Nanobody substitutions against a DUF4256 domain-containing protein from Facklamia hominis

Target sequence: MKVLAGETWPFAGLILLDCYQKAPKERESLCYDQTARLGRKKFPPVSSVLEELAHLGSDLLTPDQYLAIQALLPLDEKGSSWLLTPPAIRELGGALFGDYRYQTSFIYHNGTESYYKERGFRTYLLLTDWPKP

Starting nanobody, numbered sequentially like the target: QVQLQESGGGLVQAGGSLRLTCALSERISSNFVLGWFRQPPGKEREFVASLYVRYGITHYTDSVKGRFTISRDNAENTLYLQMNSLKTEDTAVYYCAAFTRGNDDDEDDEDYWGQGTQVTVSS

The predicted pose of the binder on its target:
Amino acid sequence: MKVLAGETWPFAGLILLDCYQKAPKERESLCYDQTARLGRKKFPPVSSVLEELAHLGSDLLTPDQYLAIQALLPLDEKGSSWLLTPPAIRELGGALFGDYRYQTSFIYHNGTESYYKERGFRTYLLLTDWPKP
Amino acid sequence: QVQLQESGGGLVQAGGSLRLTCALSERISSNFVLGWFRQPPGKEREFVASLYVRYGITHYTDSVKGRFTISRDNAENTLYLQMNSLKTEDTAVYYCAAFTRGNDDDEDDEDYWGQGTQVTVSS
Repeated sequence: MKVLAGETWPFAGLILLDCYQKAPKERESLCYDQTARLGRKKFPPVSSVLEELAHLGSDLLTPDQYLAIQALLPLDEKGSSWLLTPPAIRELGGALFGDYRYQTSFIYHNGTESYYKERGFRTYLLLTDWPKP
Repeated sequence: QVQLQESGGGLVQAGGSLRLTCALSERISSNFVLGWFRQPPGKEREFVASLYVRYGITHYTDSVKGRFTISRDNAENTLYLQMNSLKTEDTAVYYCAAFTRGNDDDEDDEDYWGQGTQVTVSS
């Protein structure tokens, strides 16, 4: 975990970010949400990202938040992370994930039912009691 | 194996326009991201634009927003980069790229690159 802040910052203050280099196994191979998980006919994952976030009481990074962090600290140089997906994309059956390749960040789209062995998720906590410098 | 071949580069005056074409050797799945990168003289390769095939969503680096447009023709299996209002800073070798990202049902991550086409913008 690392404490972060940035100049054009899409958070209300300092954050404590989950900065693992390799995601724990329990965070990998999950599809996006419960509806997608229950709709799979073959090989449903044991859980989904949004179900795990509900258990943890944590928030998923938005694409803008993810990109802002990548400008300070490259994440997912070997893996990828699910991101909070706008309703317009989710209504089309898609979900967002990101990585860092070729010295830049990418935001990708895949079906909500998809999952991958090298795709996890990251959480953060907002440190509202800490004033910005 | 997806092979990519760029064409359409050349010499153009500042303020001019140029359209790059990237022919893909085979039909690609909707899970691909298609993109353009460029390598200016003496610099590292940098991102220009991308297009996510499944949803038609595009992204651009800030320096080309409003001037460049990425698009594709699915029937001809071709990716384009329309470059307008060209500046001398746009001088580079331009590369097309096609990335597929992993899905435990079907695919691992794979990245495919073209050989590049030179764009030179004179003042």

All structures and binding outcomes here are computed, and none has been tested by experiment.

Variant 1. If I introduce F99W into the starting nanobody, does predicted binding go down? Result: Yes, it drops. The binder's F99, in CDR3, rests against target Y102 and F106. With tryptophan there, no reliable complex emerges, perhaps because the larger ring does not fit. The starting sequence remains the working design.

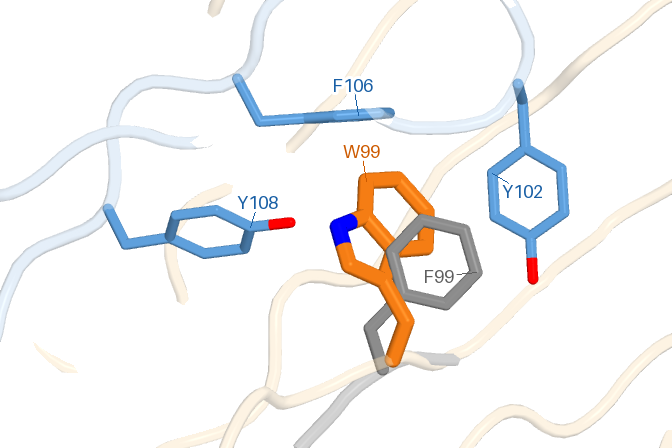
F99W overlaid on the earlier pose near target Y102, F106 and Y108, with the old side chain gray, the new one orange and target residues blue. The close-ups each come from a single predicted structure, whose polar contacts are dashed; the text counts only contacts that most of the models share.

Variant 2. What is the expected outcome of G102V/D104Q/D108Y? Result: Probably much weaker binding. In the working design's CDR3, the G102 backbone hydrogen-bonds to target R119, D104 pairs backbones with target Y115, and D108 engages target Y116 and K117. The variant has no dependable pose, and no single substitution can be blamed.

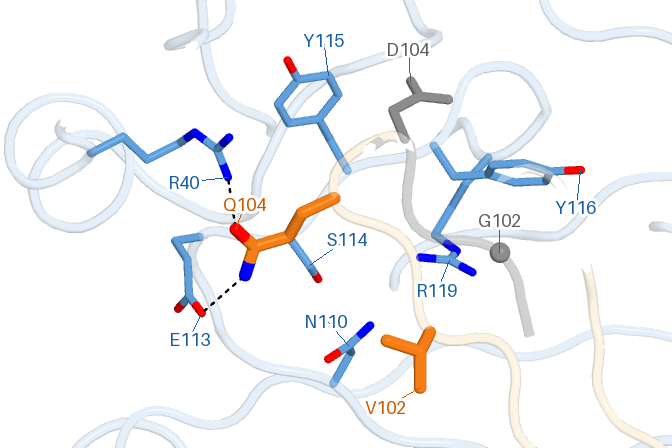
G102V and D104Q near target R40, Y115, Y116 and R119.

Variant 3. How does D105S alter the modelled interaction? Result: It is greatly diminished. Binder D105, in CDR3, forms a salt bridge with target R40. Serine is shorter and uncharged, and its failure to dock convincingly suggests that this charge pair anchors the loop.

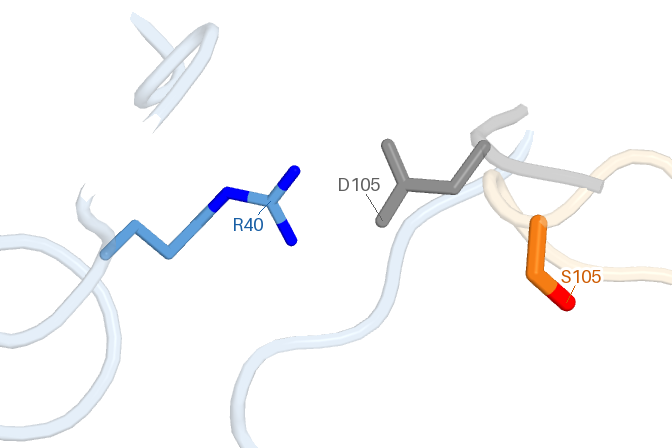
D105S beside target R40.

Variant 4. Does predicted binding drop with Y55H/G102I/D108E? Result: Yes, sharply. Binder Y55, in CDR2, lies against target H109, while G102 and D108 bond to the target's 116–119 stretch. No trustworthy pose remains. A branched residue replacing glycine may strain CDR3, but its effect cannot be separated from the others.

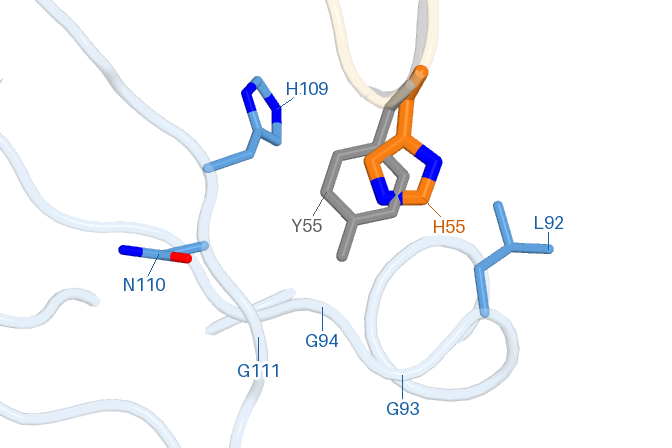
Y55H overlaid on the earlier pose near target L92, H109 and N110.

Variant 5. Would V33G/F99S/N103F make the binder better? Result: Probably not; it looks far worse. Binder V33, in CDR1, touches target Y108, F99 meets target Y102 and F106, and N103 only grazes target S114 to Y116. The variant finds no settled position, plausibly because it strips away hydrophobic side chains that cover the target's aromatic rings.

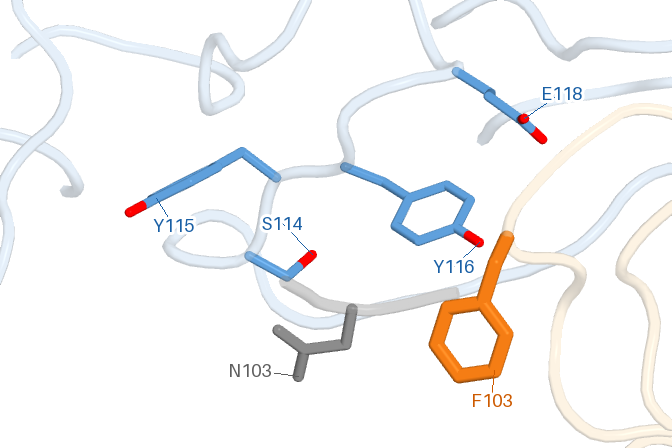
N103F overlaid on the earlier pose near target S114, Y115 and Y116.

Variant 6. Can R54G/N103T/D108Y out-bind the working design? Result: Yes, it is predicted to. In CDR2, R54 has no consistent partner, and its glycine replacement just brushes target H109. Binder T103 settles against target N110 and S114, where asparagine made only glancing contact. Binder Y108 gives up the aspartate's hydrogen bond to target Y116 and salt bridge to K117, so these appear dispensable. Elsewhere, binder S50 reaches target F106, and W113 loses its hydrogen bond to target Y102. This variant alone cannot apportion the credit. All three substitutions enter the working design.

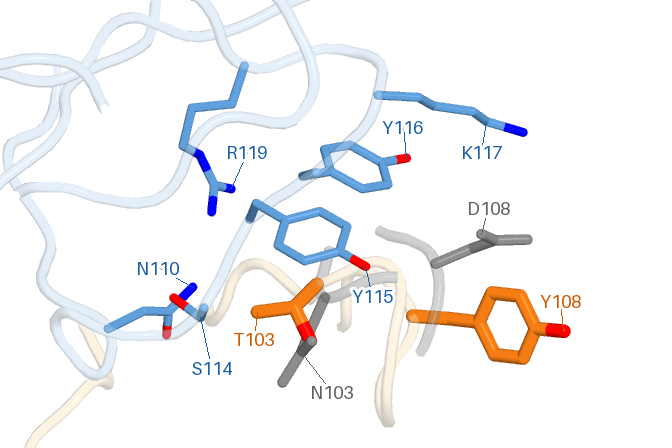
N103T and D108Y with target N110, S114, Y116 and K117.

Variant 7. If I introduce Y55Q/F99Y/G102A, does predicted binding go down? Result: Yes, it drops, and the nanobody docks differently. Binder position 55 leaves target I89, L92 and H109 for hydrogen bonds with K25 and E28. Position 99 leaves target Y102 and F106, bonding to R40 and resting on F43 and Y115. Position 102 trades target R119 for Y116 and the K117 backbone. The new polar contacts apparently do not repay the lost packing.

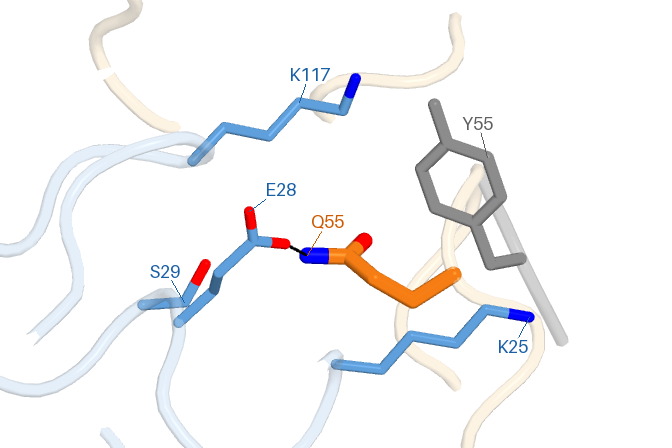
Y55Q with target K25, E28 and S29, the old binder overlaid on the new pose.

Variant 8. What is the expected outcome of Y52F? Result: Probably unchanged binding. Binder Y52, in CDR2, sits against target L96, Y108 and H109 and hydrogen-bonds to H109. Phenylalanine keeps the packing without the hydrogen bonds, so the hydroxyl seems to add little. The working design keeps Y52.

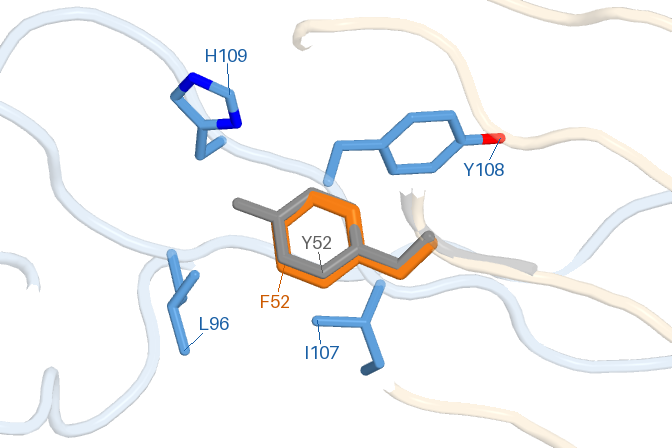
Y52F among target L96, I107, Y108 and H109.

Variant 9. How does G54L/D105T/D111Q alter the modelled interaction? Result: It is severely weakened, with no credible pose. The variant adds bulk at binder 54 near target H109, removes the charge that pairs with target R40, and alters CDR3's D111, which hydrogen-bonds to target Y102. Given D105S, the lost salt bridge might suffice, though the others may contribute.

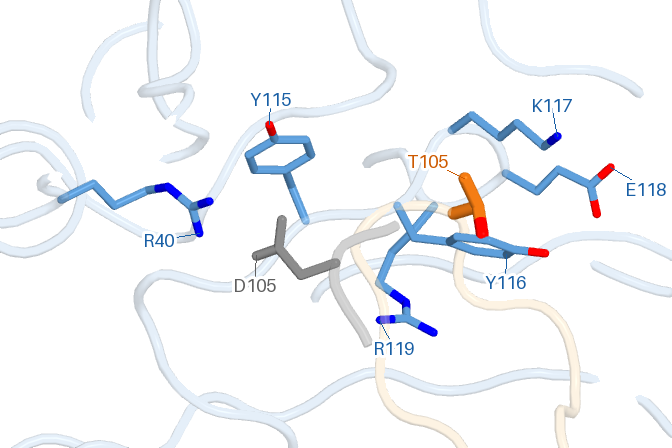
D105T overlaid on the earlier pose near target R40, Y115 and R119.

Variant 10. Does predicted binding drop with S50D? Result: Yes, steeply. Binder S50, in CDR2, touches target F106. Aspartate yields no reliable complex, probably because burying a negative charge against a nonpolar ring costs water contacts that nothing replaces.

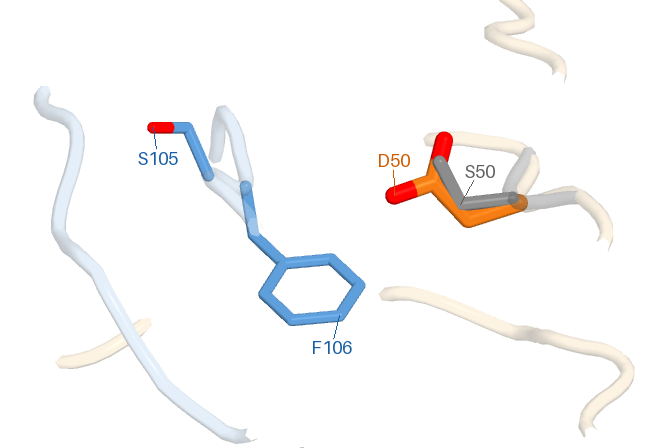
S50D overlaid on the earlier pose beside target S105 and F106.

Variant 11. Would R101D make the binder better? Result: Probably not; it looks far worse. The binder's R101, in CDR3, lies along target F97 and Y108 and forms a salt bridge with target D99, although the target's own R101 is close. Aspartate leaves no convincing pose. It likely sacrifices the long side chain's packing and repels D99, which any attraction to the target's arginine fails to offset.

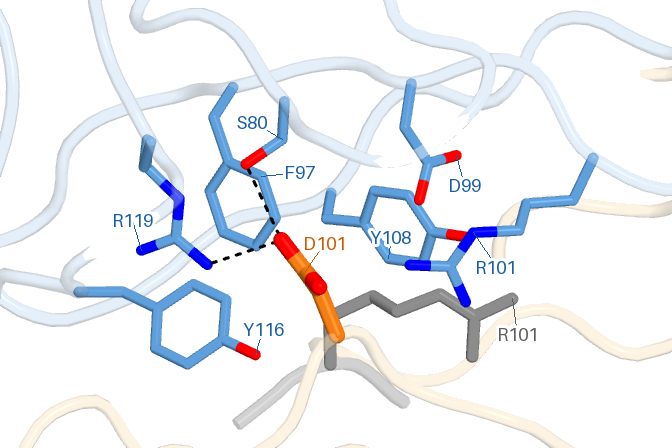
Binder R101D near target F97, D99, R101 and Y108.

Variant 12. Can G54R out-bind the working design? Result: No, it is predicted to fall far short. Binder G54 hardly meets target H109, yet restoring arginine leaves no dependable pose. Contacts do not explain this; glycine may give CDR2 room or a favorable backbone shape. The reversal suggests that R54G contributes to the gain in variant 6.

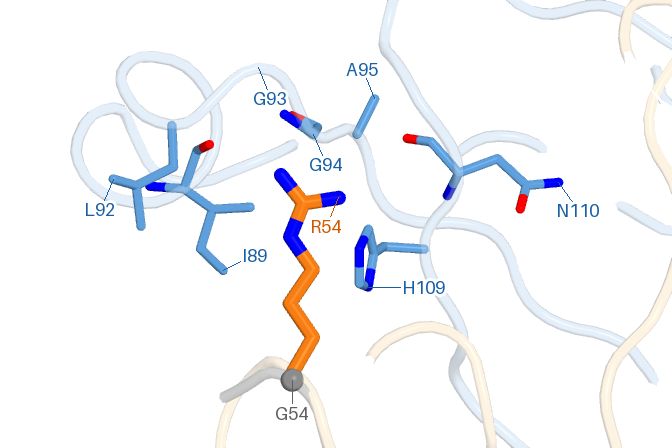
G54R overlaid on the earlier pose near target I89, L92 and H109.

Variant 13. If I introduce F99I, does predicted binding go down? Result: Yes, drastically. Isoleucine keeps binder 99 hydrophobic but replaces the flat ring that meets target Y102 and F106, and no reliable pose results. Together with F99W, this suggests that the site needs phenylalanine's size and shape.

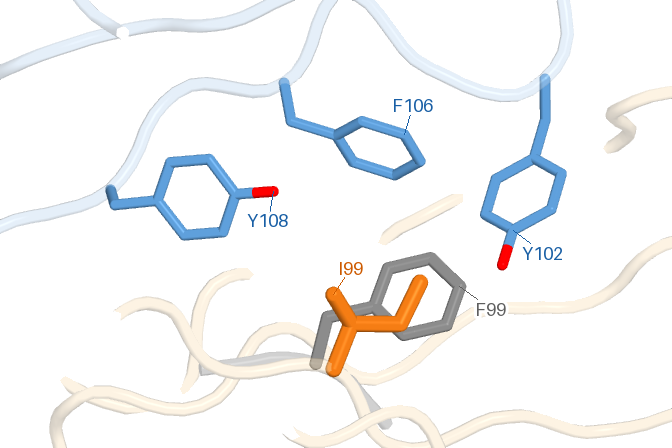
F99I with target Y102, F106 and Y108.

Variant 14. What is the expected outcome of G102Q/D104Q/D111E? Result: Probably much weaker binding. Binder G102 bonds to target R119, D104 contacts target Y115, Y116 and the K117 backbone, and D111 holds target Y102. The variant does not dock convincingly. Longer side chains may disturb this close fit, but their individual effects are unresolved.

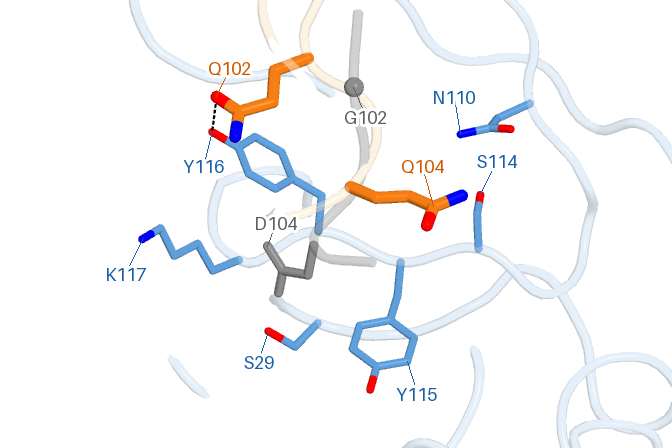
G102Q and D104Q near target S114, Y115, Y116 and K117.

Variant 15. How does S50W alter the modelled interaction? Result: It is enhanced. Where binder S50 touches only target F106, tryptophan spreads across L67, S105, F106 and I107 and hydrogen-bonds to the S105 backbone. The indole seems to fill spare, largely nonpolar space while satisfying its NH. In this model, binder F37 and F47 lose contact with target F106, and Y55 with target L92. S50W joins the working design.

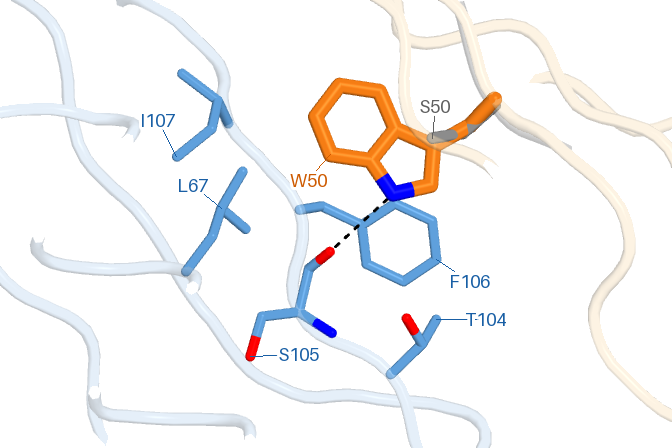
S50W with target L67, S105, F106 and I107.

Variant 16. Does predicted binding drop with Y52L? Result: No, it climbs. Binder L52 keeps tyrosine's packing against target I107, Y108 and H109, but loses L96 and the hydrogen bond to H109. Meanwhile, the binder's S30 backbone bonds to target H109, F99 reaches target Y108, and W50 packs less against target S105. As with Y52F, the hydroxyl looks unnecessary, and the smaller leucine may let its neighbors seat better. Y52L is carried forward.

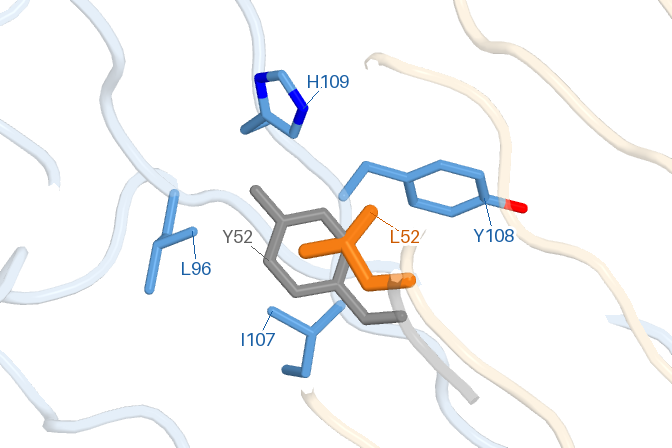
Y52L among target L96, I107, Y108 and H109.

Variant 17. Would Y108D make the binder better? Result: Probably not; it looks unchanged. Neither residue at binder 108 holds a lasting contact, so restoring aspartate does not restore its bridge to target K117. Binder W50 regains packing on target S105 without evident benefit. The position appears to matter little here, and tyrosine stays.

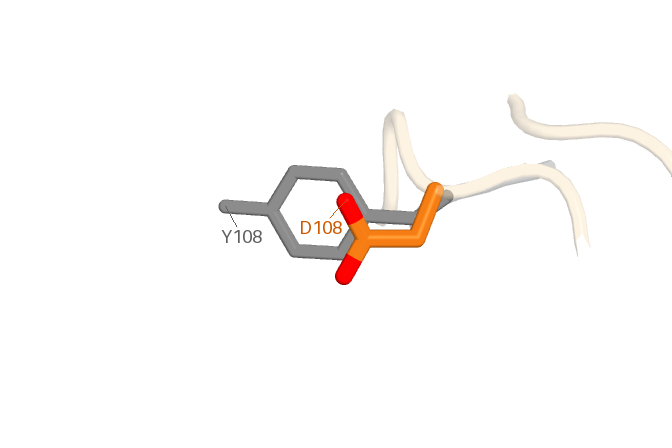
The Y108D substitution in the binder.

The best design overall is variant 16, carrying S50W/Y52L/R54G/N103T/D108Y. It has a confidently modelled interface and is predicted to bind far better than the starting nanobody.

Final sequence: QVQLQESGGGLVQAGGSLRLTCALSERISSNFVLGWFRQPPGKEREFVAWLLVGYGITHYTDSVKGRFTISRDNAENTLYLQMNSLKTEDTAVYYCAAFTRGTDDDEYDEDYWGQGTQVTVSS

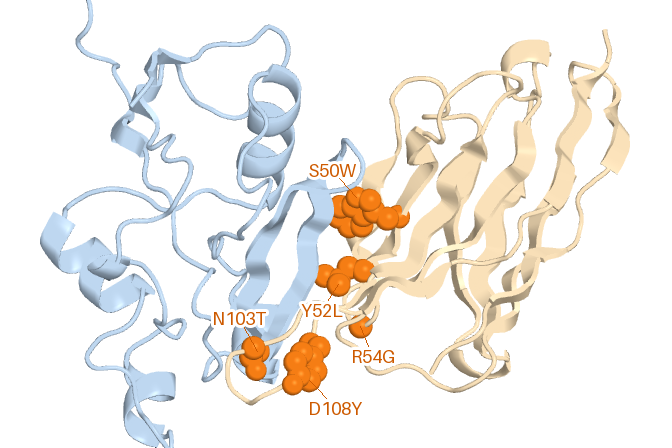
The final complex, with the target pale blue, the binder pale orange and side chains that differ from the start as orange spheres.

What does this target want from a binder? The predictions favor well-fitted hydrophobic cover over target Y102 and the strand from S105 to H109. On the binder, that means phenylalanine at 99, tryptophan at 50 and leucine at 52, supported by V33 and framework F37 and W113. They also favor binder R101 paired with target D99, binder D105 paired with target R40, and glycine at binder 54. Binder Y55, G102, T103, D104 and D111 make contacts worth keeping, although these positions are only varied in combination.

The predictions disfavor an acidic residue at binder 50 or 101, loss of the charge at 105, arginine at 54, and a larger ring or branched chain at 99. Every variant that replaces binder G102 also fares worse, though always alongside other substitutions. The hydroxyl at binder 52 and the salt bridge from binder 108 appear expendable.